# Designing a minibinder for a bacterial pyrophosphokinase

The target is 2-amino-4-hydroxy-6-hydroxymethyldihydropteridine pyrophosphokinase from an Alphaproteobacteria bacterium.

Target sequence: MNSFPYVAFGLGSNIGDGEVQLHCAVEKIRSSPLLCGATLRCSEIYRSEALLPKDAPKAWDMPFVNQVVVVHMARPMDEGAAYALLDLCKEIERDLGRVPRGHWGPREIDVDIIMIEGFTLHSDVLTIPHPQAHLRDFVMIPLRALGYDL

Starting binder sequence: MSFDEILRKAYEIIDKYRFTDEGRQALKMVRLVHMEQNEEHAKIHLKFASEAEDIPEKDREILKKLLEEL

Modelled complex:
């Protein structure tokens, strides 16, 4: 007899008002119908310095900000649910961009699936757990501060 | 190729490496260059990304060609 799994999301922002961007992403996760009945736990914001080349403009000297959100699901996990979570990540990234309708621009926030408790997936578009997350302080420090690990 | 097309192509390559030290910095740079629309800063960005050891050589060569388009 198993409880439902938890999912860890990694959030990142590195231009503009990063704290506002992270807050907006958390609220979109919280309000998603996909996560109805789930409980969220959010880390403190992790800040790290930019690594700029010598000739970079001084205006580019702003920190990266990252946060981990752990969602305790109200339903079981399967491959279809994992892809629905990926679609949610992509939807949040689109919705929080500043680019006017009809124009291209890079996304301005990153939303990643870090891991899903007890679940693995390897496909062309989605690998769970994230293959690089265990190497990155901007994921592991906030994740462990919430009491989770990979 | 237009300025925005160059930036889009660079972004699509760099995004694959955003969990690396140099890749995440290159991703920040393309975001800033797009916001600024500054071609001289685009050269700084593309030079950095084309020399980033975190990006495989095949993709670095494409980034070098994009730099030549500026």
């Amino acid at each position: 007899m198993n409880s439902f799994p938890y999912v860890a999301f990694g959030l990142g922002s590195n231009i503009g008002d990063g704290e506002v961007q992270l807050h907006c992403a958390v609220e979109k996760i919280r309000s998603s119908p996909l996560l109805c009945g789930a409980t969220l736990r959010c880390s403190e914001i992790y800040r790290s310095e930019a690594l700029l080349p010598k000739d970079a403009p001084k205006a580019w000297d702003m920190p990266f900000v990252n946060q981990v959100v752990v969602v305790h699901m109200a339903r079981p996990m399967d491959e279809g649910a994992a892809y629905a979570l990926l679609d949610l990540c992509k939807e949040i990234e689109r919705d929080l961009g500043r680019v006017p309708r009809g124009h291209w621009g890079p996304r301005e926030i990153d939303v990643d699936i870090i891991m899903i408790e007890g679940f693995t997936l390897h496909s062309d578009v989605l690998t769970i757990p994230h293959p690089q997350a265990h190497l990155r302080d901007f994921v592991m420090i906030p994740l462990r501060a919430l009491g989770y690990d990979l | 190729m237009s300025f925005d097309e160059i930036l889009r192509k660079a972004y699509e390559i760099i995004d694959k490496y955003r969990f690396t030290d140099e890749g995440r910095q290159a991703l920040k740079m393309v975001r800033l260059v797009h916001m600024e629309q500054n071609e001289e800063h685009a050269k700084i960005h593309l030079k950095f990304a084309s020399e980033a050891e975190d990006i495989p050589e095949k993709d670095r060569e494409i980034l070098k060609k994009l730099l030549e388009e500026l």

All structures and effects on binding described here come from computation, not from experiment.

## The target's His130 pocket and Arg107 region

Binder Phe19 fills a pocket whose lining includes target Asp112, Ile114, His130 and Phe138, while binder Lys28 hydrogen-bonds to the backbone of target Trp60 and Met62. What happens with Phe19→His and Lys28→Phe?

The candidate is predicted to bind worse, so the starting design remains the parent sequence, the one on which replacements are made. Histidine hydrogen-bonds to target Asp112 and His130 but leaves Ile114 and Phe138, and phenylalanine cannot make lysine's hydrogen bonds. Either loss could be responsible.

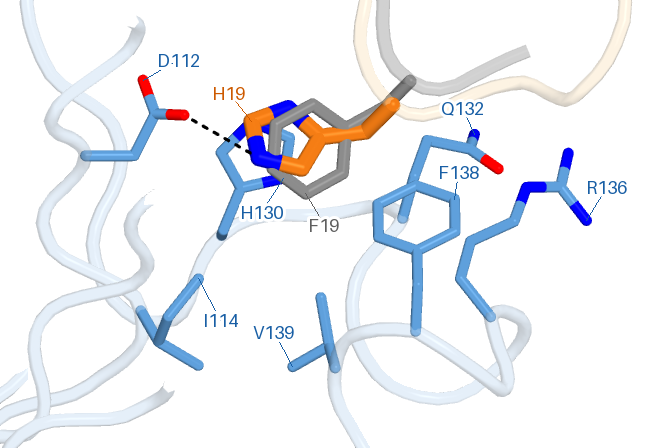
Phe19→His near target Asp112, Ile114, His130 and Phe138, with the old side chain gray, the new one orange and target residues blue. Each close-up shows one of several predicted models, with close polar atoms joined by dashes; only those that persist from model to model count as bonds in the text.

Binder Leu7 rests on target Trp104, and binder Leu27 only grazes target Arg107 and Asp110. How do Leu7→Ala and Leu27→Tyr fare?

Predicted binding is about the same, and the parent sequence stays. Tyrosine hydrogen-bonds to target Arg107 and Asp110, while alanine falls short of Trp104. The gain and loss may cancel, or both may matter little.

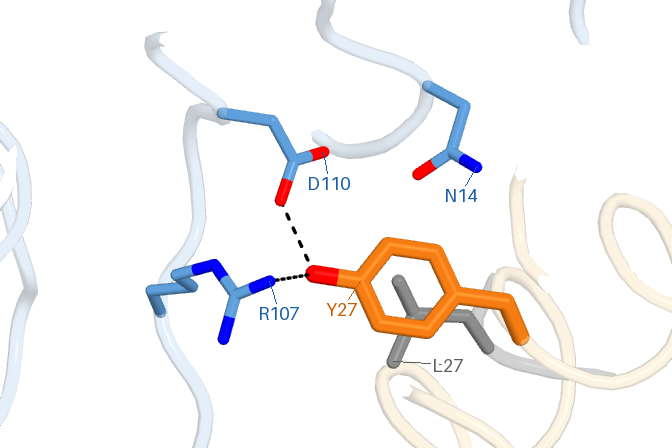
Leu27→Tyr beside target Asn14, Arg107 and Asp110.

What if Phe19→Met alone replaces the ring in the target's His130 pocket?

This candidate is predicted to bind worse. Methionine keeps most pocket contacts and adds target Val139, but no longer packs against Arg136. A flexible chain probably fills the space less snugly than a broad ring.

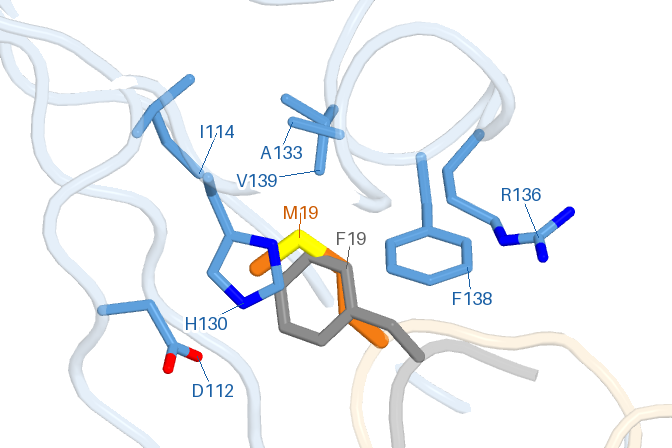
Phe19→Met among target Ile114, His130, Arg136, Phe138 and Val139.

## Target Trp60 and the acidic patch at Asp110 and Asp112

Binder Glu36 hydrogen-bonds to target Trp60, and binder Ile44 lies against target Asp55 and Trp60. What follows from Glu36→Arg with Ile44→Leu?

The resulting binder is predicted to bind far worse. Arginine finds no lasting partner, whereas leucine keeps isoleucine's contacts and adds target Ala56. The lost hydrogen bond is a plausible cause, though the altered shape at position 44 may contribute.

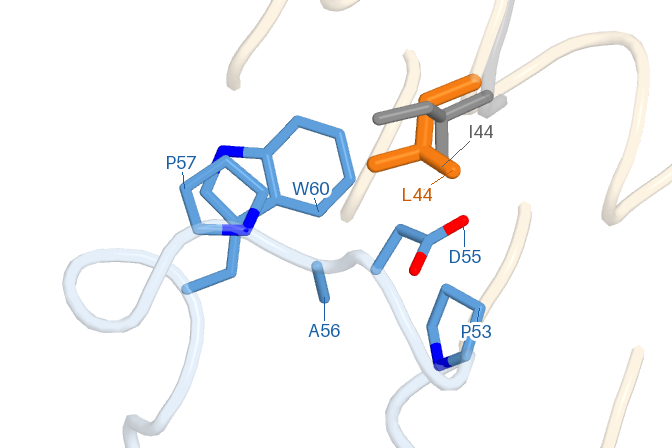
Ile44→Leu beside target Asp55, Ala56 and Trp60.

Binder Arg8 touches target Trp104, and binder Leu32 meets target Ile15 and Trp60. What do Arg8→Ile and Leu32→Phe do?

With both, the candidate is predicted to bind worse. Phenylalanine additionally reaches target Ala59 and Met62, but binder positions 8 and 11 lose hold of target Trp104. That loss may outweigh the added packing, or the ring may be too bulky.

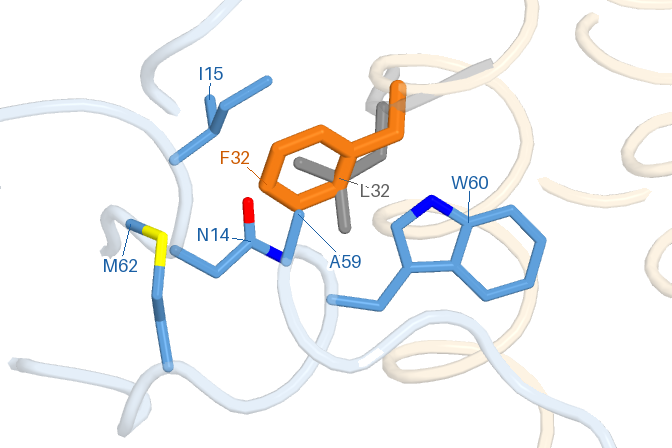
Leu32→Phe near target Ile15, Ala59, Trp60 and Met62.

Binder Phe19 occupies the pocket by target Asp112, while binder Arg31 forms a salt bridge with target Asp110 and hydrogen-bonds to Asn14 and the Arg107 backbone. How does Phe19→Gln with Arg31→Asn compare?

It is predicted to bind worse than the parent sequence. Glutamine hydrogen-bonds to target Asp112 but gives up most of the pocket. Asparagine preserves arginine's hydrogen bonds without the salt bridge. These polar contacts apparently cannot make up for the lost packing and charge pairing.

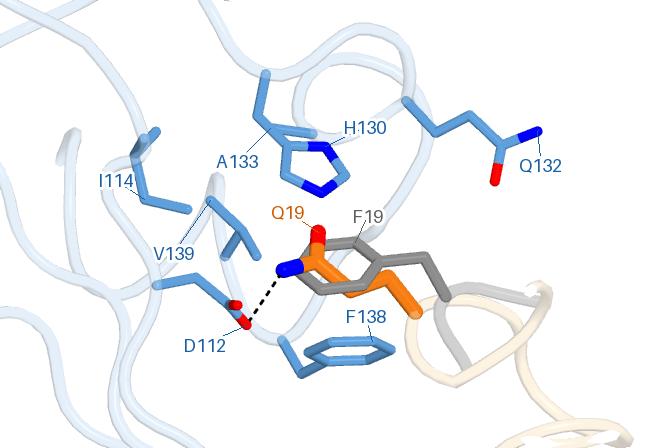
Phe19→Gln among target Asp112, Ile114, His130 and Phe138.

Binder Val33, on helix 2, sits against target Trp60. What does one more carbon, through Val33→Leu, change?

The candidate is predicted to bind far worse. Leucine makes no steady target contact. Binder Glu36 and His45 now pack against target Trp60, while binder His41 and Ile44 lose target Pro57 and Asp55, respectively. The longer side chain seems to disturb the fit of the surrounding patch.

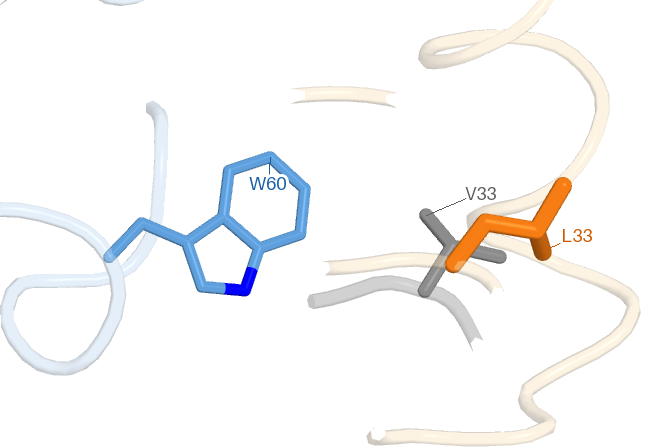
Val33→Leu next to target Trp60.

## Around target Phe64 and Phe138

Binder Arg24 lies along target Phe64 and Phe138 and hydrogen-bonds to Asn66, while binder Met35 just brushes target Arg98. What comes of Arg24→Val and Met35→Trp?

This binder is predicted to bind far worse. It cannot be placed reliably on the target, so there are no new contacts to explain the result.

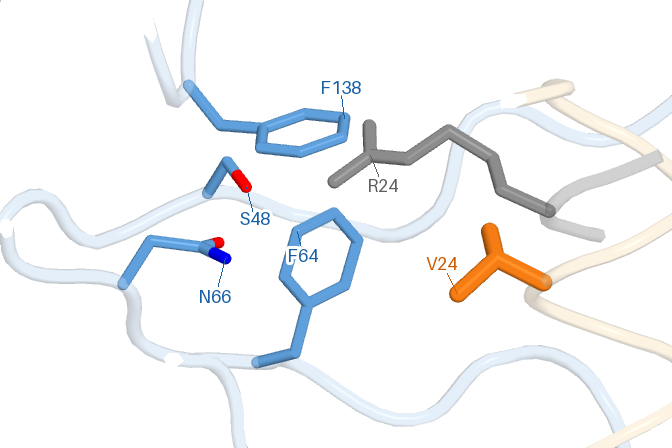
Arg24→Val with target Ser48, Phe64, Asn66 and Phe138.

What happens when Arg24→Ile alone replaces that partner of target Phe64, Phe138 and Asn66?

The candidate is predicted to bind worse. Isoleucine retains target Phe64, and its backbone hydrogen-bonds to Asn14, but Phe138 and Asn66 are lost. The site probably suits arginine's combination of a long stem for packing and a polar tip.

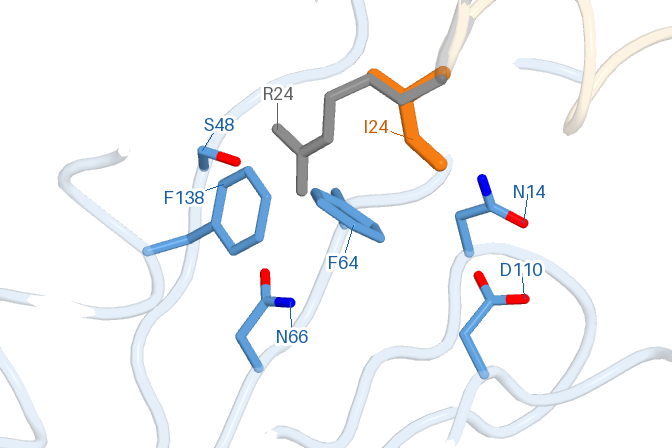
Arg24→Ile near target Asn14, Phe64, Asn66 and Phe138.

Binder Phe19 touches target Phe138 in the pocket, and binder Lys28 bonds to the target backbone at Trp60 and Met62. How do Phe19→Trp and Lys28→Gln fare?

The candidate is predicted to bind better, and both replacements enter the parent sequence. Tryptophan keeps all of phenylalanine's contacts and adds target Val139. Glutamine hydrogen-bonds to the backbone of target Asn14 and Met62. Fuller aromatic packing would fit the earlier results at position 19, but neither replacement is tested alone, so the credit cannot be divided.

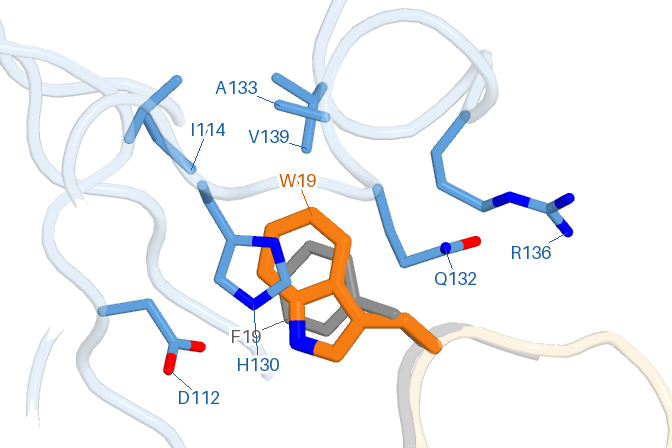
Phe19→Trp among target Ile114, His130, Arg136 and Val139.

## Along binder helices 2 and 3

In this parent sequence, binder Met35 contacts target Ile15, and binder Glu36 still hydrogen-bonds to target Trp60. What is the effect of Met35→Gln with Glu36→Arg?

Together they give a candidate predicted to bind worse. Glutamine only skims target Ile15, and arginine hardly reaches Ala59 or Trp60. Both candidates carrying Glu36→Arg lose the same hydrogen bond, which suggests that it matters, although each has a second replacement.

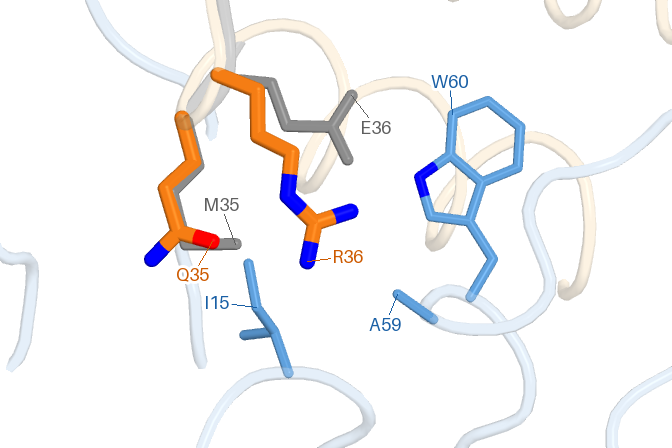
Met35→Gln and Glu36→Arg near target Ile15, Ala59 and Trp60.

Binder Ile44, on helix 3, now rests on target Asp55 and Ala56. What does Ile44→Trp do?

The binder is predicted to bind far worse. Tryptophan adds contacts with target Pro53 and Trp60, but binder Met29 loses its own contact with that proline. The large ring may crowd an already well-packed region.

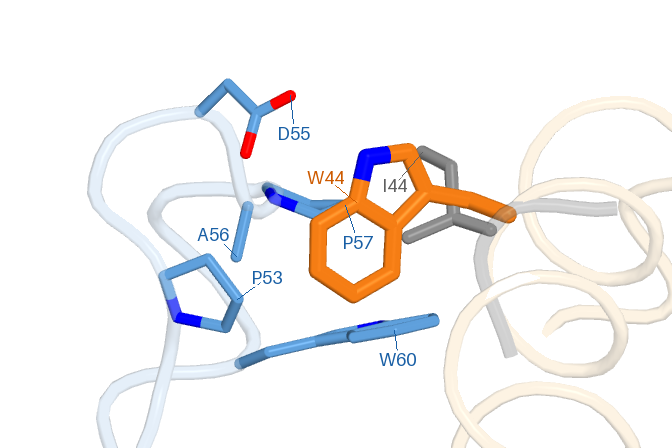
Ile44→Trp beside target Pro53, Asp55, Ala56 and Trp60.

Binder Leu27 scarcely meets target Asp110, and binder Val33 leans on target Trp60. What if both become aromatic, through Leu27→Trp and Val33→Phe?

This candidate is predicted to bind far worse. Tryptophan lies against target Arg107 and hydrogen-bonds to Asp110, while phenylalanine still touches Trp60. However, binder Tyr11 loses a hydrogen bond to target Arg107. Either ring could be displacing its neighbours, and the Val33→Leu result makes bulk at position 33 a suspect.

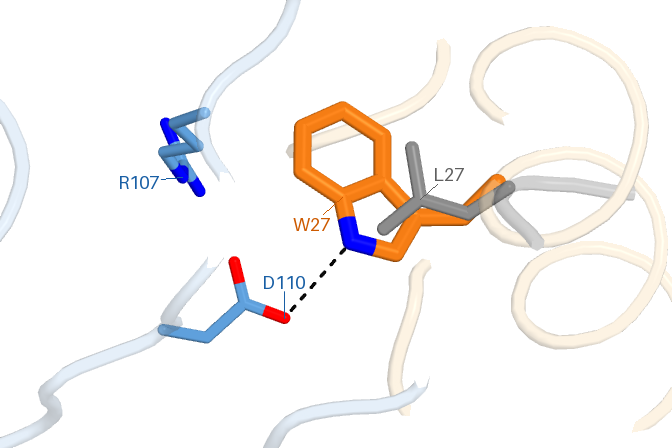
Leu27→Trp beside target Arg107 and Asp110.

Binder Phe48 covers target Pro53. How does adding a hydroxyl, with Phe48→Tyr, affect the design?

Predicted binding is essentially unchanged, and the parent sequence keeps phenylalanine. Tyrosine covers the same proline and makes no hydrogen bond to the target, so the ring is probably what counts.

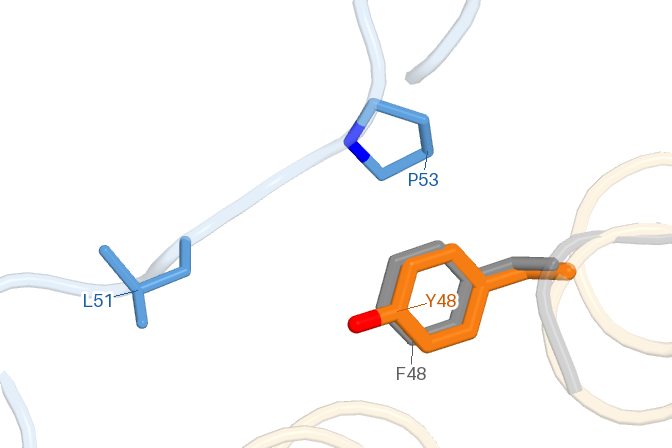
Phe48→Tyr near target Leu51 and Pro53.

## The target's Trp104 loop and Pro57 patch

Binder His34 lies across target Trp104, Gly105 and Pro106 and hydrogen-bonds to the Trp104 backbone. What results from His34→Leu?

With leucine, the binder is predicted to bind worse. It still touches target Trp104 and Pro106 but loses Gly105 and the hydrogen bond, and binder Tyr11 slips off target Pro106. A branched side chain may match this loop less well than a flat one.

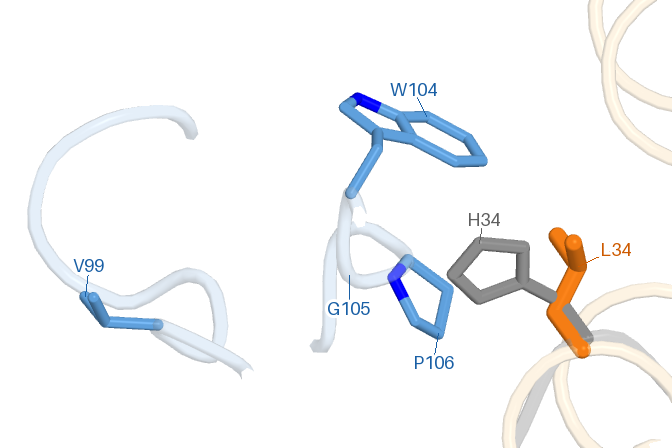
His34→Leu against target Trp104, Gly105 and Pro106.

And what does His34→Phe do against the same stretch, target Trp104 to Pro106?

This candidate is predicted to bind better and becomes the parent sequence. Phenylalanine keeps the packing and extends it to target Pro100 and Arg101, and its backbone hydrogen-bonds to Arg101. Binder Asp4 also gains a salt bridge to that arginine. Histidine's hydrogen bond thus appears dispensable when a flat ring engages more of the loop.

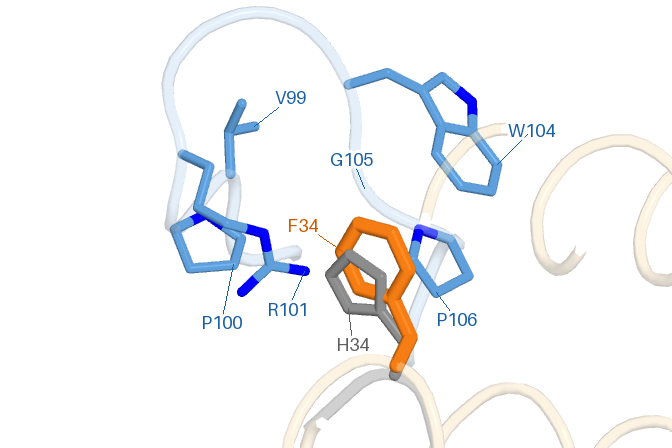
His34→Phe among target Pro100, Arg101, Trp104, Gly105 and Pro106.

Binder Leu32 contacts target Ile15 and Trp60, and binder His41 contacts target Pro57 and Trp60. How do Leu32→Met and His41→Trp perform?

The candidate is predicted to bind far worse. Both positions keep their partners, with methionine adding target Met62 and tryptophan adding Ala59. Elsewhere, binder Gln25 and Met35 lose target Leu52 and Pro100, respectively. Crowding is possible, but the contacts do not clearly explain so large a drop.

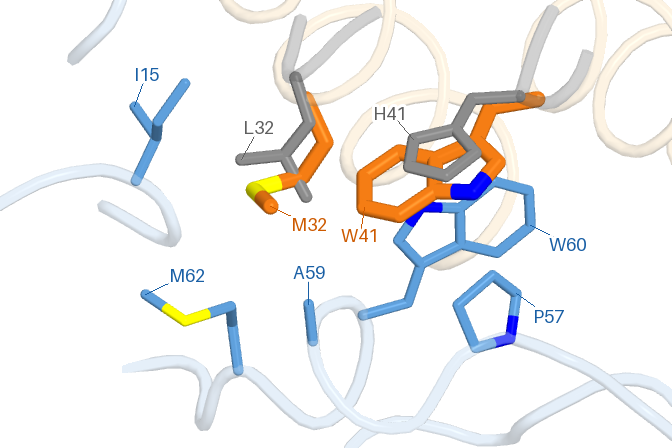
Leu32→Met and His41→Trp around target Ile15, Pro57, Ala59, Trp60 and Met62.

Binder Gln37, in a loop, touches target Arg101, while binder His41 sits on target Pro57 and Trp60. What happens with Gln37→Arg and His41→Asp?

This binder is predicted to bind far worse, and neither replacement is kept. Aspartate retains histidine's partners, but arginine has no stable contact, and target Arg101 loses its bonds to binder Asp4 and Phe34. Repulsion between the arginines may be responsible, as may a charge placed against the largely nonpolar Pro57 patch.

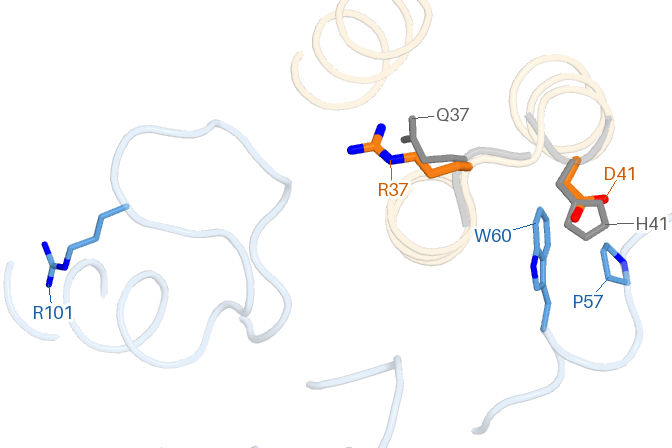
His41→Asp and Gln37→Arg with target Pro57, Trp60 and Arg101.

## The whole interface

The best design carries Phe19→Trp, Lys28→Gln and His34→Phe. It is predicted to bind better than the starting binder, with a confidently modelled interface.

Final binder sequence: MSFDEILRKAYEIIDKYRWTDEGRQALQMVRLVFMEQNEEHAKIHLKFASEAEDIPEKDREILKKLLEEL

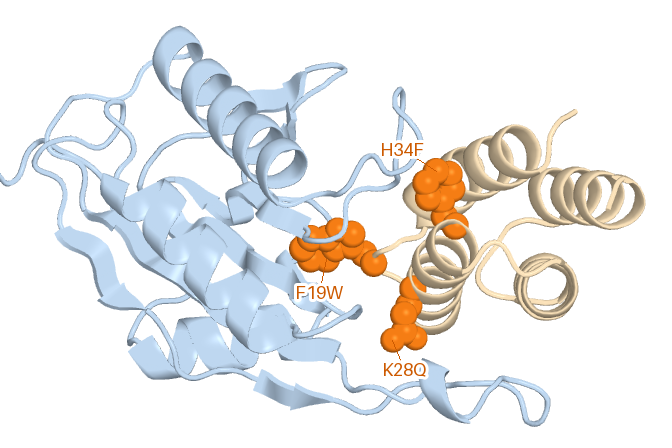
The final complex, with the target pale blue, the binder pale orange and the side chains that differ from the start as orange spheres.

The predictions favor aromatic rings at two binder positions: a large one at 19 for the target's His130 pocket, and phenylalanine at 34 for its Trp104 loop. Between them, they favor long polar side chains, with binder Arg24 reaching target Asn66, binder Gln28 bonding to the target backbone, and binder Arg31 pairing with target Asp110. The evidence for Trp19, Gln28 and Arg31 comes from combined replacements.

Around target Trp60, the predictions favor keeping binder Val33 and Ile44 compact, and probably retaining Leu32, His41 and the hydrogen-bond acceptor Glu36. They argue against extra bulk in that patch, smaller or more flexible side chains at 19, short branched ones at 24 and, less certainly, positive charge at 36 or 37.